Student: The target is a thioredoxin from Polyangiales, a group of bacteria, and the sequence may be just one domain of it. Thioredoxins are best known as small proteins that reduce disulfide bonds in other proteins.
Target sequence: MTILGGSSGFGPRGGDGKPPEVPVVTERDFEAKVLRSELPVLLEFFSARSAVSKQVATEVAAFAKDMTGKVAVYRVDADKSPIIVRQLRVQQIPTFMLFAEQRVADAQVGPLRKRDLQAMVEPFLPRQAGALKVPEVAQLLQKGAIAMVDTRDAGAFGRAHLPKATHIPLEEVKGRIAELYMLPGQPVLYCRSGDKTKELVAELAADGVEAAFMEGGLLAWEAEGLPIQRG
Starting minibinder, 86 residues: SRRRRLERALDRLERELRRLARNPRERRVVDRVFAELYALPDEELEAMLREFERGSVNAFIRFARDHLGLEDFQIFAQLMVEEARQ

Computed backbone of the complex, before any changes:
């Protein structure tokens, strides 16, 4: 009985052991593939003259394969795309740049390992419906990955709310679904204590609309001493 | 082939949305979005369909956001939610 029987050469995982090469984008297709992408886009700026770029290529390709359907991964040849390099102010090779939410969301210089690339993209991966704790919400807001929706009544909102929160009263959310998708980040709903938005998020998920809510609501946010906007 | 399978899945979804559409404007909204969907590369289209098959409309609604004005986008988002309720 051989261990090699049946599993050699099958499927994307464990096929020939070589991940597909990472596609190169140029100034010609940058807008279509990077700026207009529906997925977060990770770019590696590389040069044929860089030994470091060559050394990381296999690990970057393996990361790209793991991220299929979640993050688009491309390379930019810094020697052949000087306009992109200048406009994005790339000064060192390799540089990794993340595009998400229609902007440059992060940039890191130097060789990155797969775990570093994972940490870089993690805040911007699509979120399933569910609860987020206040410290996690605060971190994601700082990174620009989420946008808060205050579902309390207008009077409560006017007195105090999370900075830059959009106001959509609880009973109006189901009729204003499109607005959730126009936010400058993934929608996270909150109410006073979290109970009402927990129920709403479950109802939205049943309709196929995946959104998250802040566990503990505004009360938990205030208990952490986090910033409040008035008016 | 992969492309043919993806296009058959798109065609099924397009037909259901057109059935749910209540007037010529709503049907034109569906046609507009699907014209752009058929132009997507296989990898992107497959990812969107896979997410939809898991019960999420988010990828399709986000796609439509980039191709429609606000009123037509609201129409498409509502049609997707109605289809998901089936």
């Amino acid at each position: 009985m051989t261990i090699l029987g049946g599993s050699s050469g099958f499927g994307p995982r464990g096929g020939d052991g070589k991940p597909p090469e990472v596609p190169v984008v140029t100034e010609r297709d940058f807008e279509a593939k990077v700026l207009r992408s529906e997925l977060p886009v990770l770019l590696e700026f590389f040069s044929a003259r860089s030994a470091v770029s060559k050394q990381v290529a296999t690990e970057v390709a393996a990361f790209a394969k793991d991220m299929t359907g979640k993050v688009a991964v491309y390379r930019v040849d810094a020697d052949k795309s000087p306009i992109i390099v200048r406009q994005l102010r790339v000064q060192q090779i390799p540089t990794f740049m993340l595009f998400a939410e229609q902007r440059v969301a992060d940039a890191q210089v130097g060789p990155l390992r797969k775990r570093d690339l994972q940490a870089m993209v993690e805040p911007f991966l699509p979120r399933q419906a569910g609860a987020l704790k206040v410290p996690e919400v605060a971190q994601l807001l700082q990174k620009g990955a989420i946008a808060m929706v205050d579902t309390r009544d207008a009077g409560a909102f006017g007195r105090a709310h999370l900075p830059k929160a959009t106001h959509i009263p609880l009973e109006e959310v189901k009729g204003r679904i499109a607005e959730l998708y126009m936010l400058p980040g993934q929608p996270v709903l909150y109410c006073r204590s979290g109970d009402k938005t927990k129920e709403l998020v479950a109802e939205l998920a049943a309709d196929g609309v995946e959104a998250a809510f802040m566990e503990g609501g505004l009360l938990a946010w205030e208990a952490e001493g986090l910033p409040i906007q008035r008016g | 082939s992969r492309r043919r399978r993806l296009e058959r899945a798109l065609d099924r979804l397009e037909r259901e949305l057109r059935r749910l559409a209540r007037n010529p404007r709503e049907r034109r909204v569906v046609d507009r979005v699907f014209a752009e969907l058929y132009a997507l590369p296989d990898e992107e289209l497959e990812a969107m369909l896979r997410e939809f098959e898991r019960g999420s409309v988010n990828a399709f609604i986000r796609f439509a956001r980039d191709h429609l004005g606000l009123e037509d986008f609201q129409i498409f988002a509502q049609l997707m939610v109605e289809e998901a309720r089936q």
Where on the target does this binder sit?

Tutor: Mostly on a helical stretch of the target containing Ala178, Tyr181 and Met182, and on a neighboring segment where Asp207 ends a helix and Gly208, Val209 and Glu210 form a loop. The binder covers them with its helices 4 and 5. Every structure here is a computed model, and every effect on binding is an estimate that no experiment has tested.

Student: Which binder residues do the work at the start?

Tutor: On helix 5, Phe73 lies against the target's Ala178, Tyr181 and Met182, while Arg85 forms a salt bridge with its Asp207. On helix 4, Val57 meets the target's Gly208 and Val209, and Asn58 hydrogen-bonds to its Tyr181 and Glu210. This design is the first incumbent; a mutant replaces it only by ranking better.

Student: Take Leu70→Phe, on helix 5. Leu70 has no steady contact with the target. What does a larger, aromatic side chain do?

Tutor: Predicted binding is essentially unchanged, so the incumbent stays. Phe70 does reach the target's Met182, but the whole pose shifts: Asn58 now bonds to the target's Glu210, while Ala47 and Phe63 lose their contacts with its Gly69 and Glu38. Perhaps the new nonpolar contact is offset by those losses.

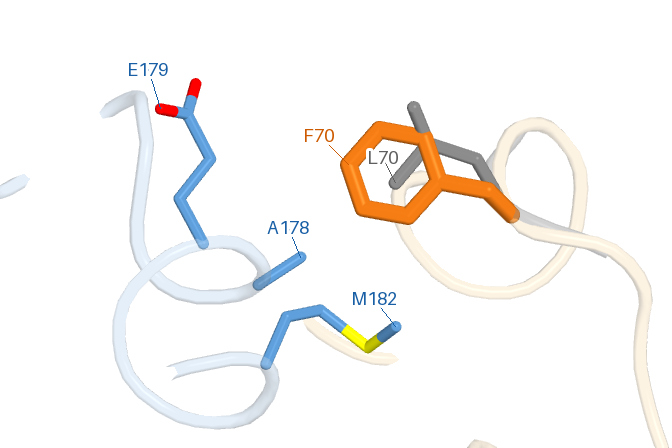
Leu70→Phe near the target's Ala178, Glu179 and Met182, with the old side chain in gray, the new one in orange and target residues in blue. Dashes in these pictures mark polar contacts in a single prediction; the text counts only contacts that most of the models share.

Student: On helix 4, Arg62 rests against the target's Tyr181. What about Arg62→Tyr?

Tutor: This mutant ranks far worse, and the incumbent is kept. The model no longer settles on a believable complex, so there are no new contacts to read. The mutation removes a positive charge and adds an aromatic ring, but which of those matters can't be told from this.

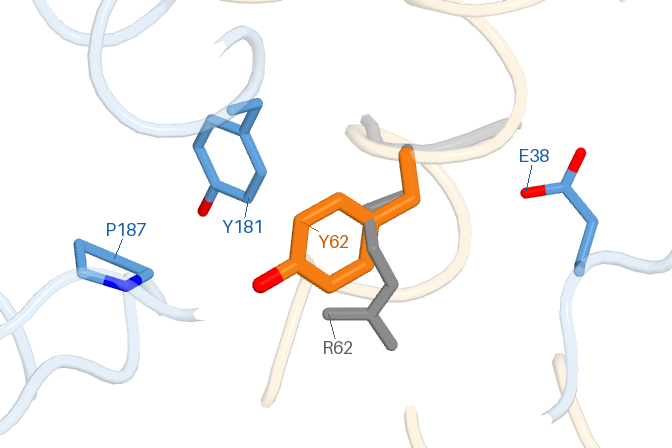
Arg62→Tyr, laid onto the earlier design's pose, with the target's Glu38, Tyr181 and Pro187.

Student: Now three together: Ser56→Thr + Asn58→Leu + Phe63→His. Ser56, in the loop before helix 4, touches the target's Glu210. Asn58 bonds to Tyr181 and to the backbone of Glu210, and Phe63 touches Glu38.

Tutor: Predicted binding is greatly reduced, and the incumbent is unchanged. No trustworthy arrangement emerges. Leu58 can't make the hydrogen bonds of Asn58, which may contribute, but three mutations arrive at once and none can be singled out.

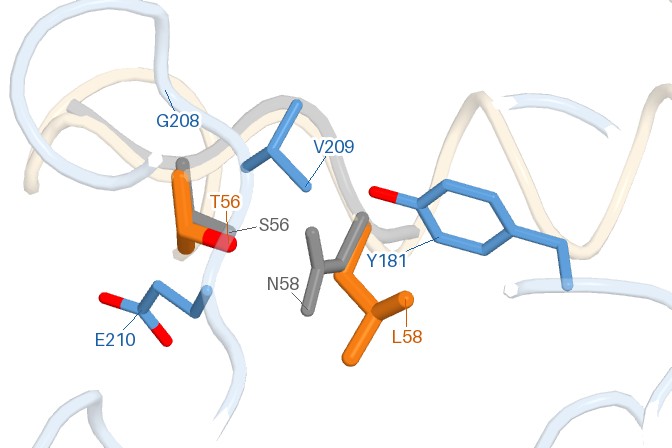
Ser56→Thr + Asn58→Leu, laid onto the earlier design's pose, with the target's Tyr181, Gly208, Val209 and Glu210.

Student: Val57, at the start of helix 4, packs against the target's Gly208 and Val209 and shares a backbone-to-backbone hydrogen bond with Gly208. Could Val57→Phe cover more surface?

Tutor: Not according to the model: the mutant ranks far worse and is dropped. The predicted interface loses its definition. One plausible reason is size, since Phe is much bulkier than Val and may not fit with the neighbors it has here.

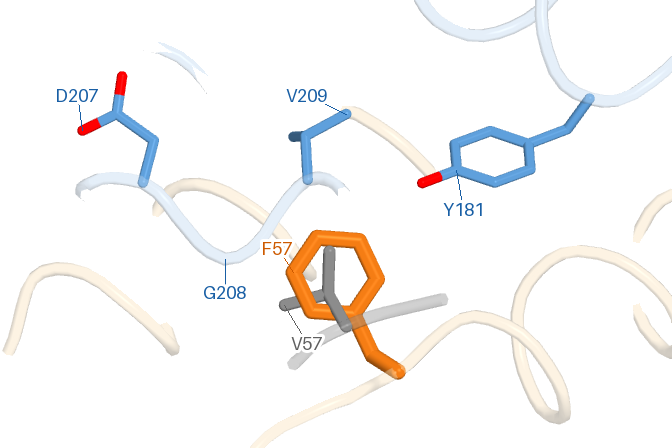
Val57→Phe beside the target's Tyr181, Asp207, Gly208 and Val209.

Student: Phe63 sits on helix 4 and touches the target's Glu38. What if it is trimmed, Phe63→Val?

Tutor: Predicted binding falls sharply, and the incumbent holds. The complex is no longer modeled with confidence. A single contact with Glu38 hardly explains so large a drop; losing a big aromatic side chain may disturb the binder itself, though the contacts can't show that.

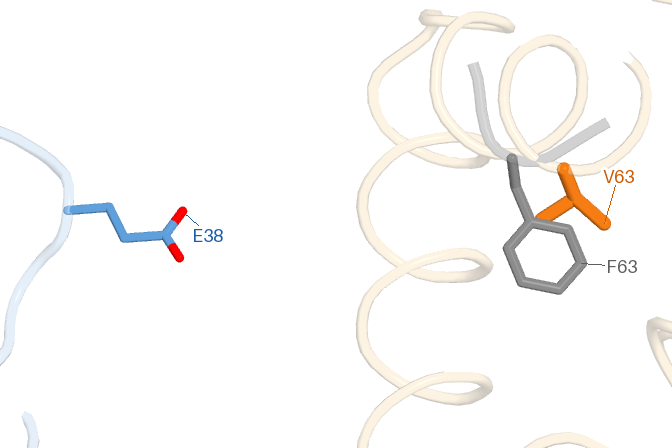
Phe63→Val near the target's Glu38.

Student: Another combination: Arg62→Ser + Asp66→Gln + Leu70→Asn. Arg62 lies on the target's Tyr181, Asp66 is near Glu38, which carries the same negative charge, and Leu70 has no steady contact.

Tutor: The mutant ranks worse, though a confident pose survives; the incumbent remains. Ser62 only grazes Tyr181, Gln66 makes no lasting contact, and Asn70 touches Met182. The pose also shifts, costing Ala47 and Phe63 their target contacts. Ser is too short to replace much of Arg's contact, which may weigh against the mutant, but the three effects can't be separated.

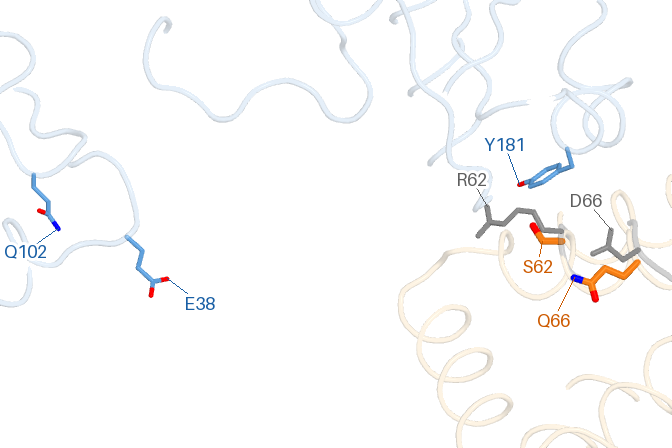
Arg62→Ser + Asp66→Gln with the target's Glu38, Gln102 and Tyr181.

Student: Next, Phe63→Tyr + Phe73→Gly + Ala84→Ile. Phe63 touches the target's Glu38, Phe73 spans Ala178, Tyr181 and Met182, and Ala84, also on helix 5, has only slight contact with Asp207 and Gly208.

Tutor: Predicted binding is much reduced, so nothing is carried forward. The model gives no dependable placement. Gly73 has no side chain to cover the nonpolar patch that Phe73 fills, a likely problem, although the other two mutations may share the blame.

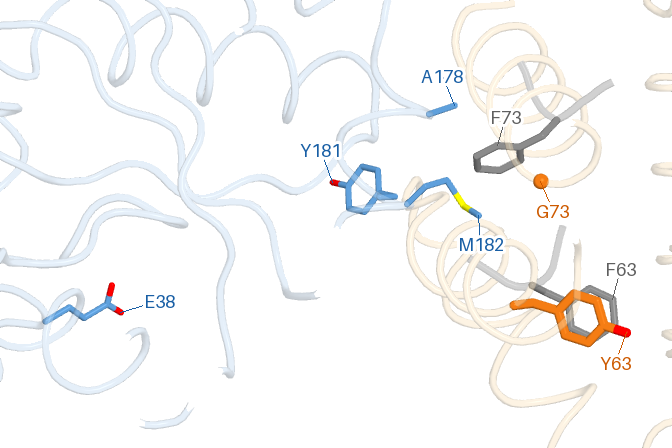
Phe63→Tyr + Phe73→Gly with the target's Glu38, Ala178, Tyr181 and Met182.

Student: Helix 3 reaches the target too: Ala47 packs on Gly69. Does Ala47→Leu strengthen that edge?

Tutor: It leaves predicted binding about where it was, and the incumbent stays. Leu47 still packs on Gly69 and picks up no further partner. Gly has no side chain to meet the larger Leu, which may be why the extra bulk buys little.

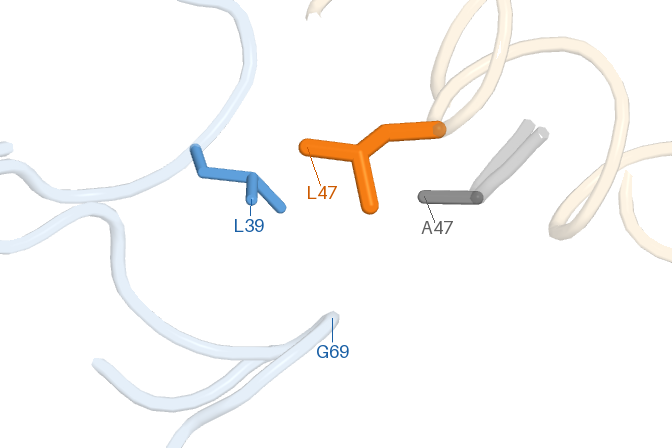
Ala47→Leu beside the target's Leu39 and Gly69.

Student: Back to Val57, with its packing on the target's Gly208 and Val209 and its backbone bond to Gly208. How does Val57→His fare?

Tutor: Far worse than the incumbent, which is retained. Again there is no reliable pose. His is both larger and more polar than Val, and either property could be a poor match for this spot beside Val209.

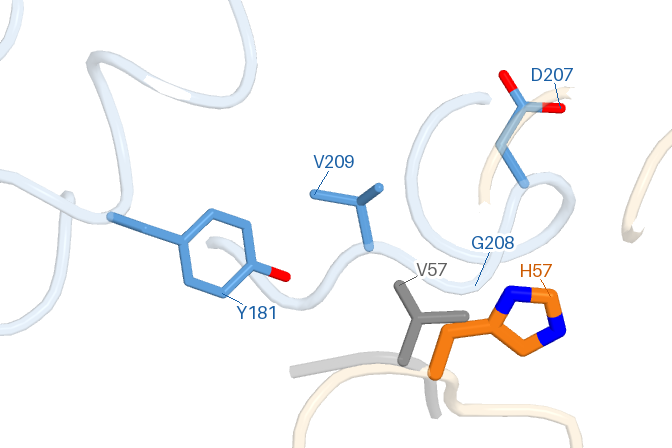
Val57→His beside the target's Tyr181, Asp207, Gly208 and Val209.

Student: And Phe73→His, on its own? Phe73 covers the target's Ala178, Tyr181 and Met182.

Tutor: The predicted loss is large, and the incumbent keeps its place. The binder can't be positioned with confidence. His keeps an aromatic ring but is more polar, so it probably suits the nonpolar surface of Ala178 and Met182 less well.

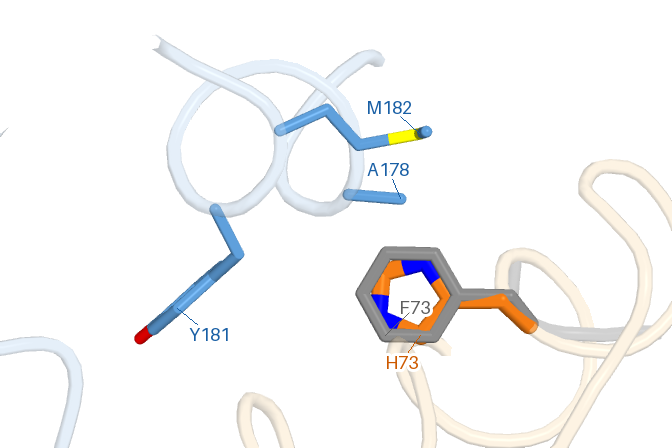
Phe73→His, laid onto the earlier design's pose, with the target's Ala178, Tyr181 and Met182.

Student: Arg85, near the end of helix 5, packs on the target's Asp207 and forms a salt bridge with it. What does Arg85→Glu do?

Tutor: It makes the mutant rank far worse, and the incumbent stands. The modeled complex becomes uncertain. The likely reason is charge: Glu replaces an attraction to Asp207 with a repulsion.

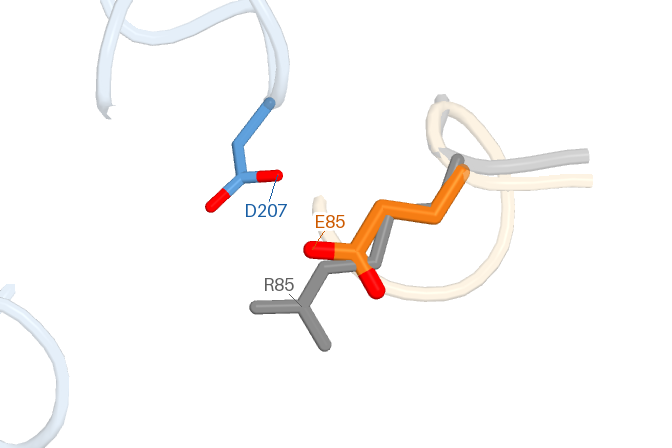
Arg85→Glu, laid onto the earlier design's pose, with the target's Asp207.

Student: Arg62 again, packed on the target's Tyr181. This time the mutation is Arg62→Lys.

Tutor: Predicted binding is unchanged, and so is the incumbent. Lys62 keeps the contact with Tyr181. Both side chains are long and positively charged, which probably makes them interchangeable here.

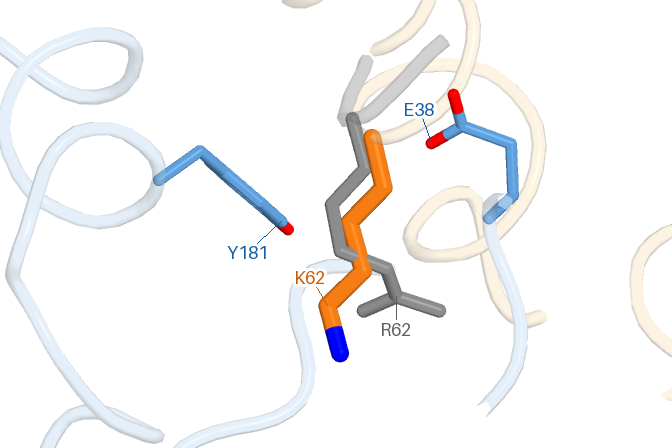
Arg62→Lys near the target's Glu38 and Tyr181.

Student: Asn58 has the richest bonding on helix 4, with hydrogen bonds to the target's Tyr181 and to the backbone of Glu210. What happens with Asn58→Gly?

Tutor: Predicted binding is improved, and this mutant becomes the incumbent. Gly58 barely meets Tyr181, Gly208 and Glu210. Elsewhere, Ser56 gains a hydrogen bond to Glu210 and Leu70 now packs on Met182, but Ala47 loses Gly69, Phe73 loses Tyr181, and the binder's Glu51 comes near the like-charged Glu210. The contacts don't readily account for the gain; removing a polar side chain may relieve some cost that they don't show.

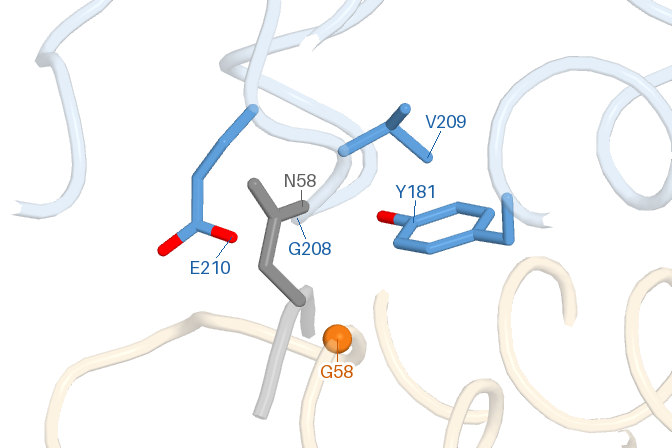
Asn58→Gly with the target's Tyr181, Gly208, Val209 and Glu210.

Student: With Gly58 in place, Leu70 touches the target's Met182. Leu70→Phe is tried again on this new incumbent.

Tutor: Now it ranks better, and Phe70 is carried forward with Gly58. Phe70 still packs on Met182, as Leu70 did. A larger nonpolar side chain may simply cover that residue better. The same mutation made no difference in the starting design, so its value seems to depend on the surroundings.

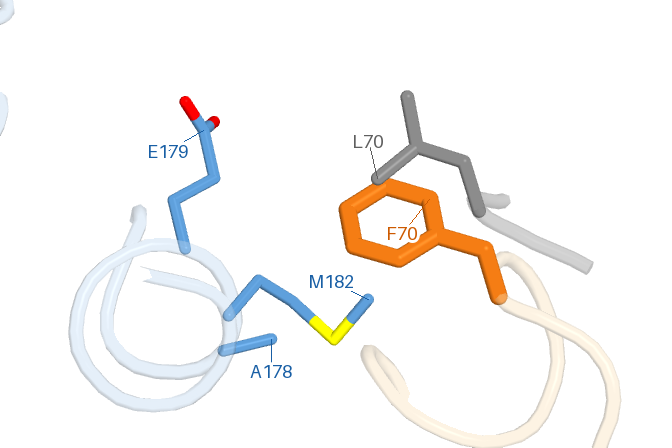
Leu70→Phe in the Gly58 background, with the target's Ala178, Glu179 and Met182.

Student: Then Val57→Phe also gets a second look, on the incumbent with Gly58 and Phe70. Val57 still packs on the target's Gly208 and Val209 and keeps its backbone bond to Gly208.

Tutor: Predicted binding is again strongly reduced, and the incumbent stays. The model finds no convincing pose. Gly58 and Phe70 evidently don't make Phe57 acceptable, which is consistent with a problem of bulk.

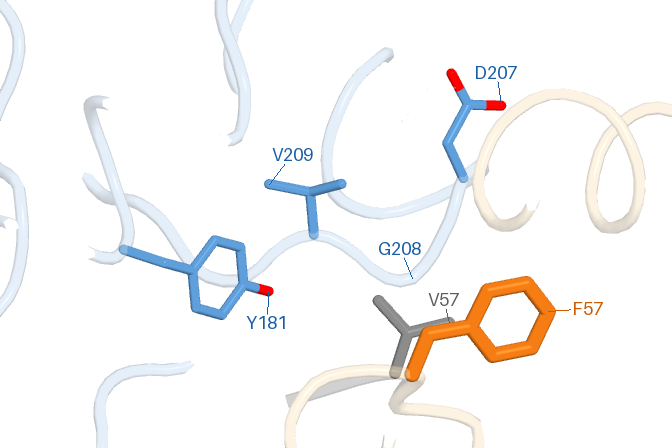
Val57→Phe in the Gly58 and Phe70 background, with the target's Tyr181, Asp207, Gly208 and Val209.

Student: What about Val57→Phe + Ile61→Ala + Ala77→Val? Val57 has the contacts just described, Ile61 packs on the target's Tyr181, and Ala77, on helix 5, packs on Ala178.

Tutor: This mutant ranks better and becomes the incumbent. The pose shifts. Phe57 packs on Tyr181, Gly208 and Val209 and keeps the backbone bond; Ala61 still touches Tyr181; Val77 reaches both Ile177 and Ala178. Phe73 regains Tyr181, while Arg62 loses it and Gln78 gives up its contacts with Lys174 and Gly175. The smaller Ala61 may leave room for Phe57, but no mutant tests these changes separately.

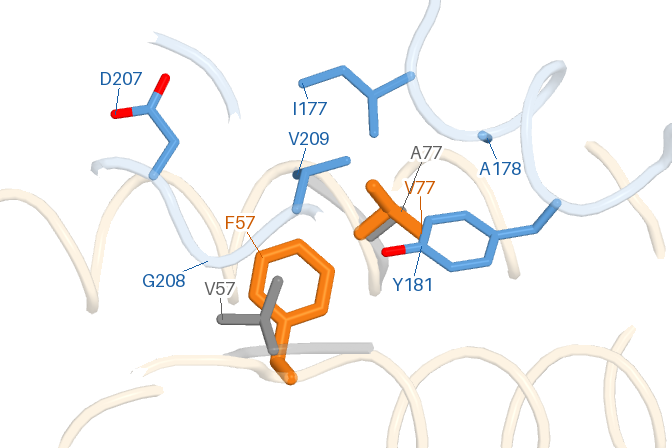
Val57→Phe + Ala77→Val, with the old binder laid onto the new pose, and the target's Ile177, Ala178, Tyr181, Asp207, Gly208 and Val209.

Student: So which design finishes on top?

Tutor: That one, carrying Val57→Phe, Asn58→Gly, Ile61→Ala, Leu70→Phe and Ala77→Val. It is predicted to bind far better than the starting design, with a confidently modeled interface.
Final design: SRRRRLERALDRLERELRRLARNPRERRVVDRVFAELYALPDEELEAMLREFERGSFGAFARFARDHLGFEDFQIFVQLMVEEARQ

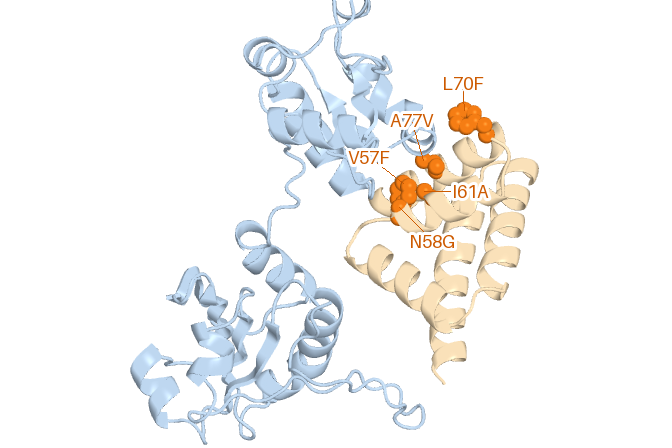
The whole final complex, with the target in pale blue, the binder in pale orange and the side chains that differ from the start as orange spheres.

Student: What, then, does this target want from a binder?

Tutor: The predictions favor a nonpolar face on helix 5 against the target's Ile177, Ala178, Tyr181 and Met182. Phe73 is its center, and His there is predicted to be very costly. Phe70 helps once Gly58 is present, and Val77 belongs to the best combination, though its own share is unknown.

At the end of that helix, position 85 should be positive to pair with Asp207; a negative side chain is to be avoided. On helix 4, Arg65 hydrogen-bonds to the backbone of Tyr181 in the final model, a contact no mutant probes.

Position 57 depends on its neighbors. Val works in the earlier designs, His fails in the one test it gets, and Phe succeeds only alongside Ala61 and Val77. Position 58 favors Gly, even at the price of hydrogen bonds.

Phe63 is best left alone: Val is predicted to be damaging, while Tyr and His fail only in combinations. At 62, Arg and Lys look equivalent and Tyr looks harmful, although Arg62 no longer touches Tyr181 in the final model. One loose end is the binder's Glu51, which still sits near the target's Glu210, like charge beside like; no mutant tests a replacement.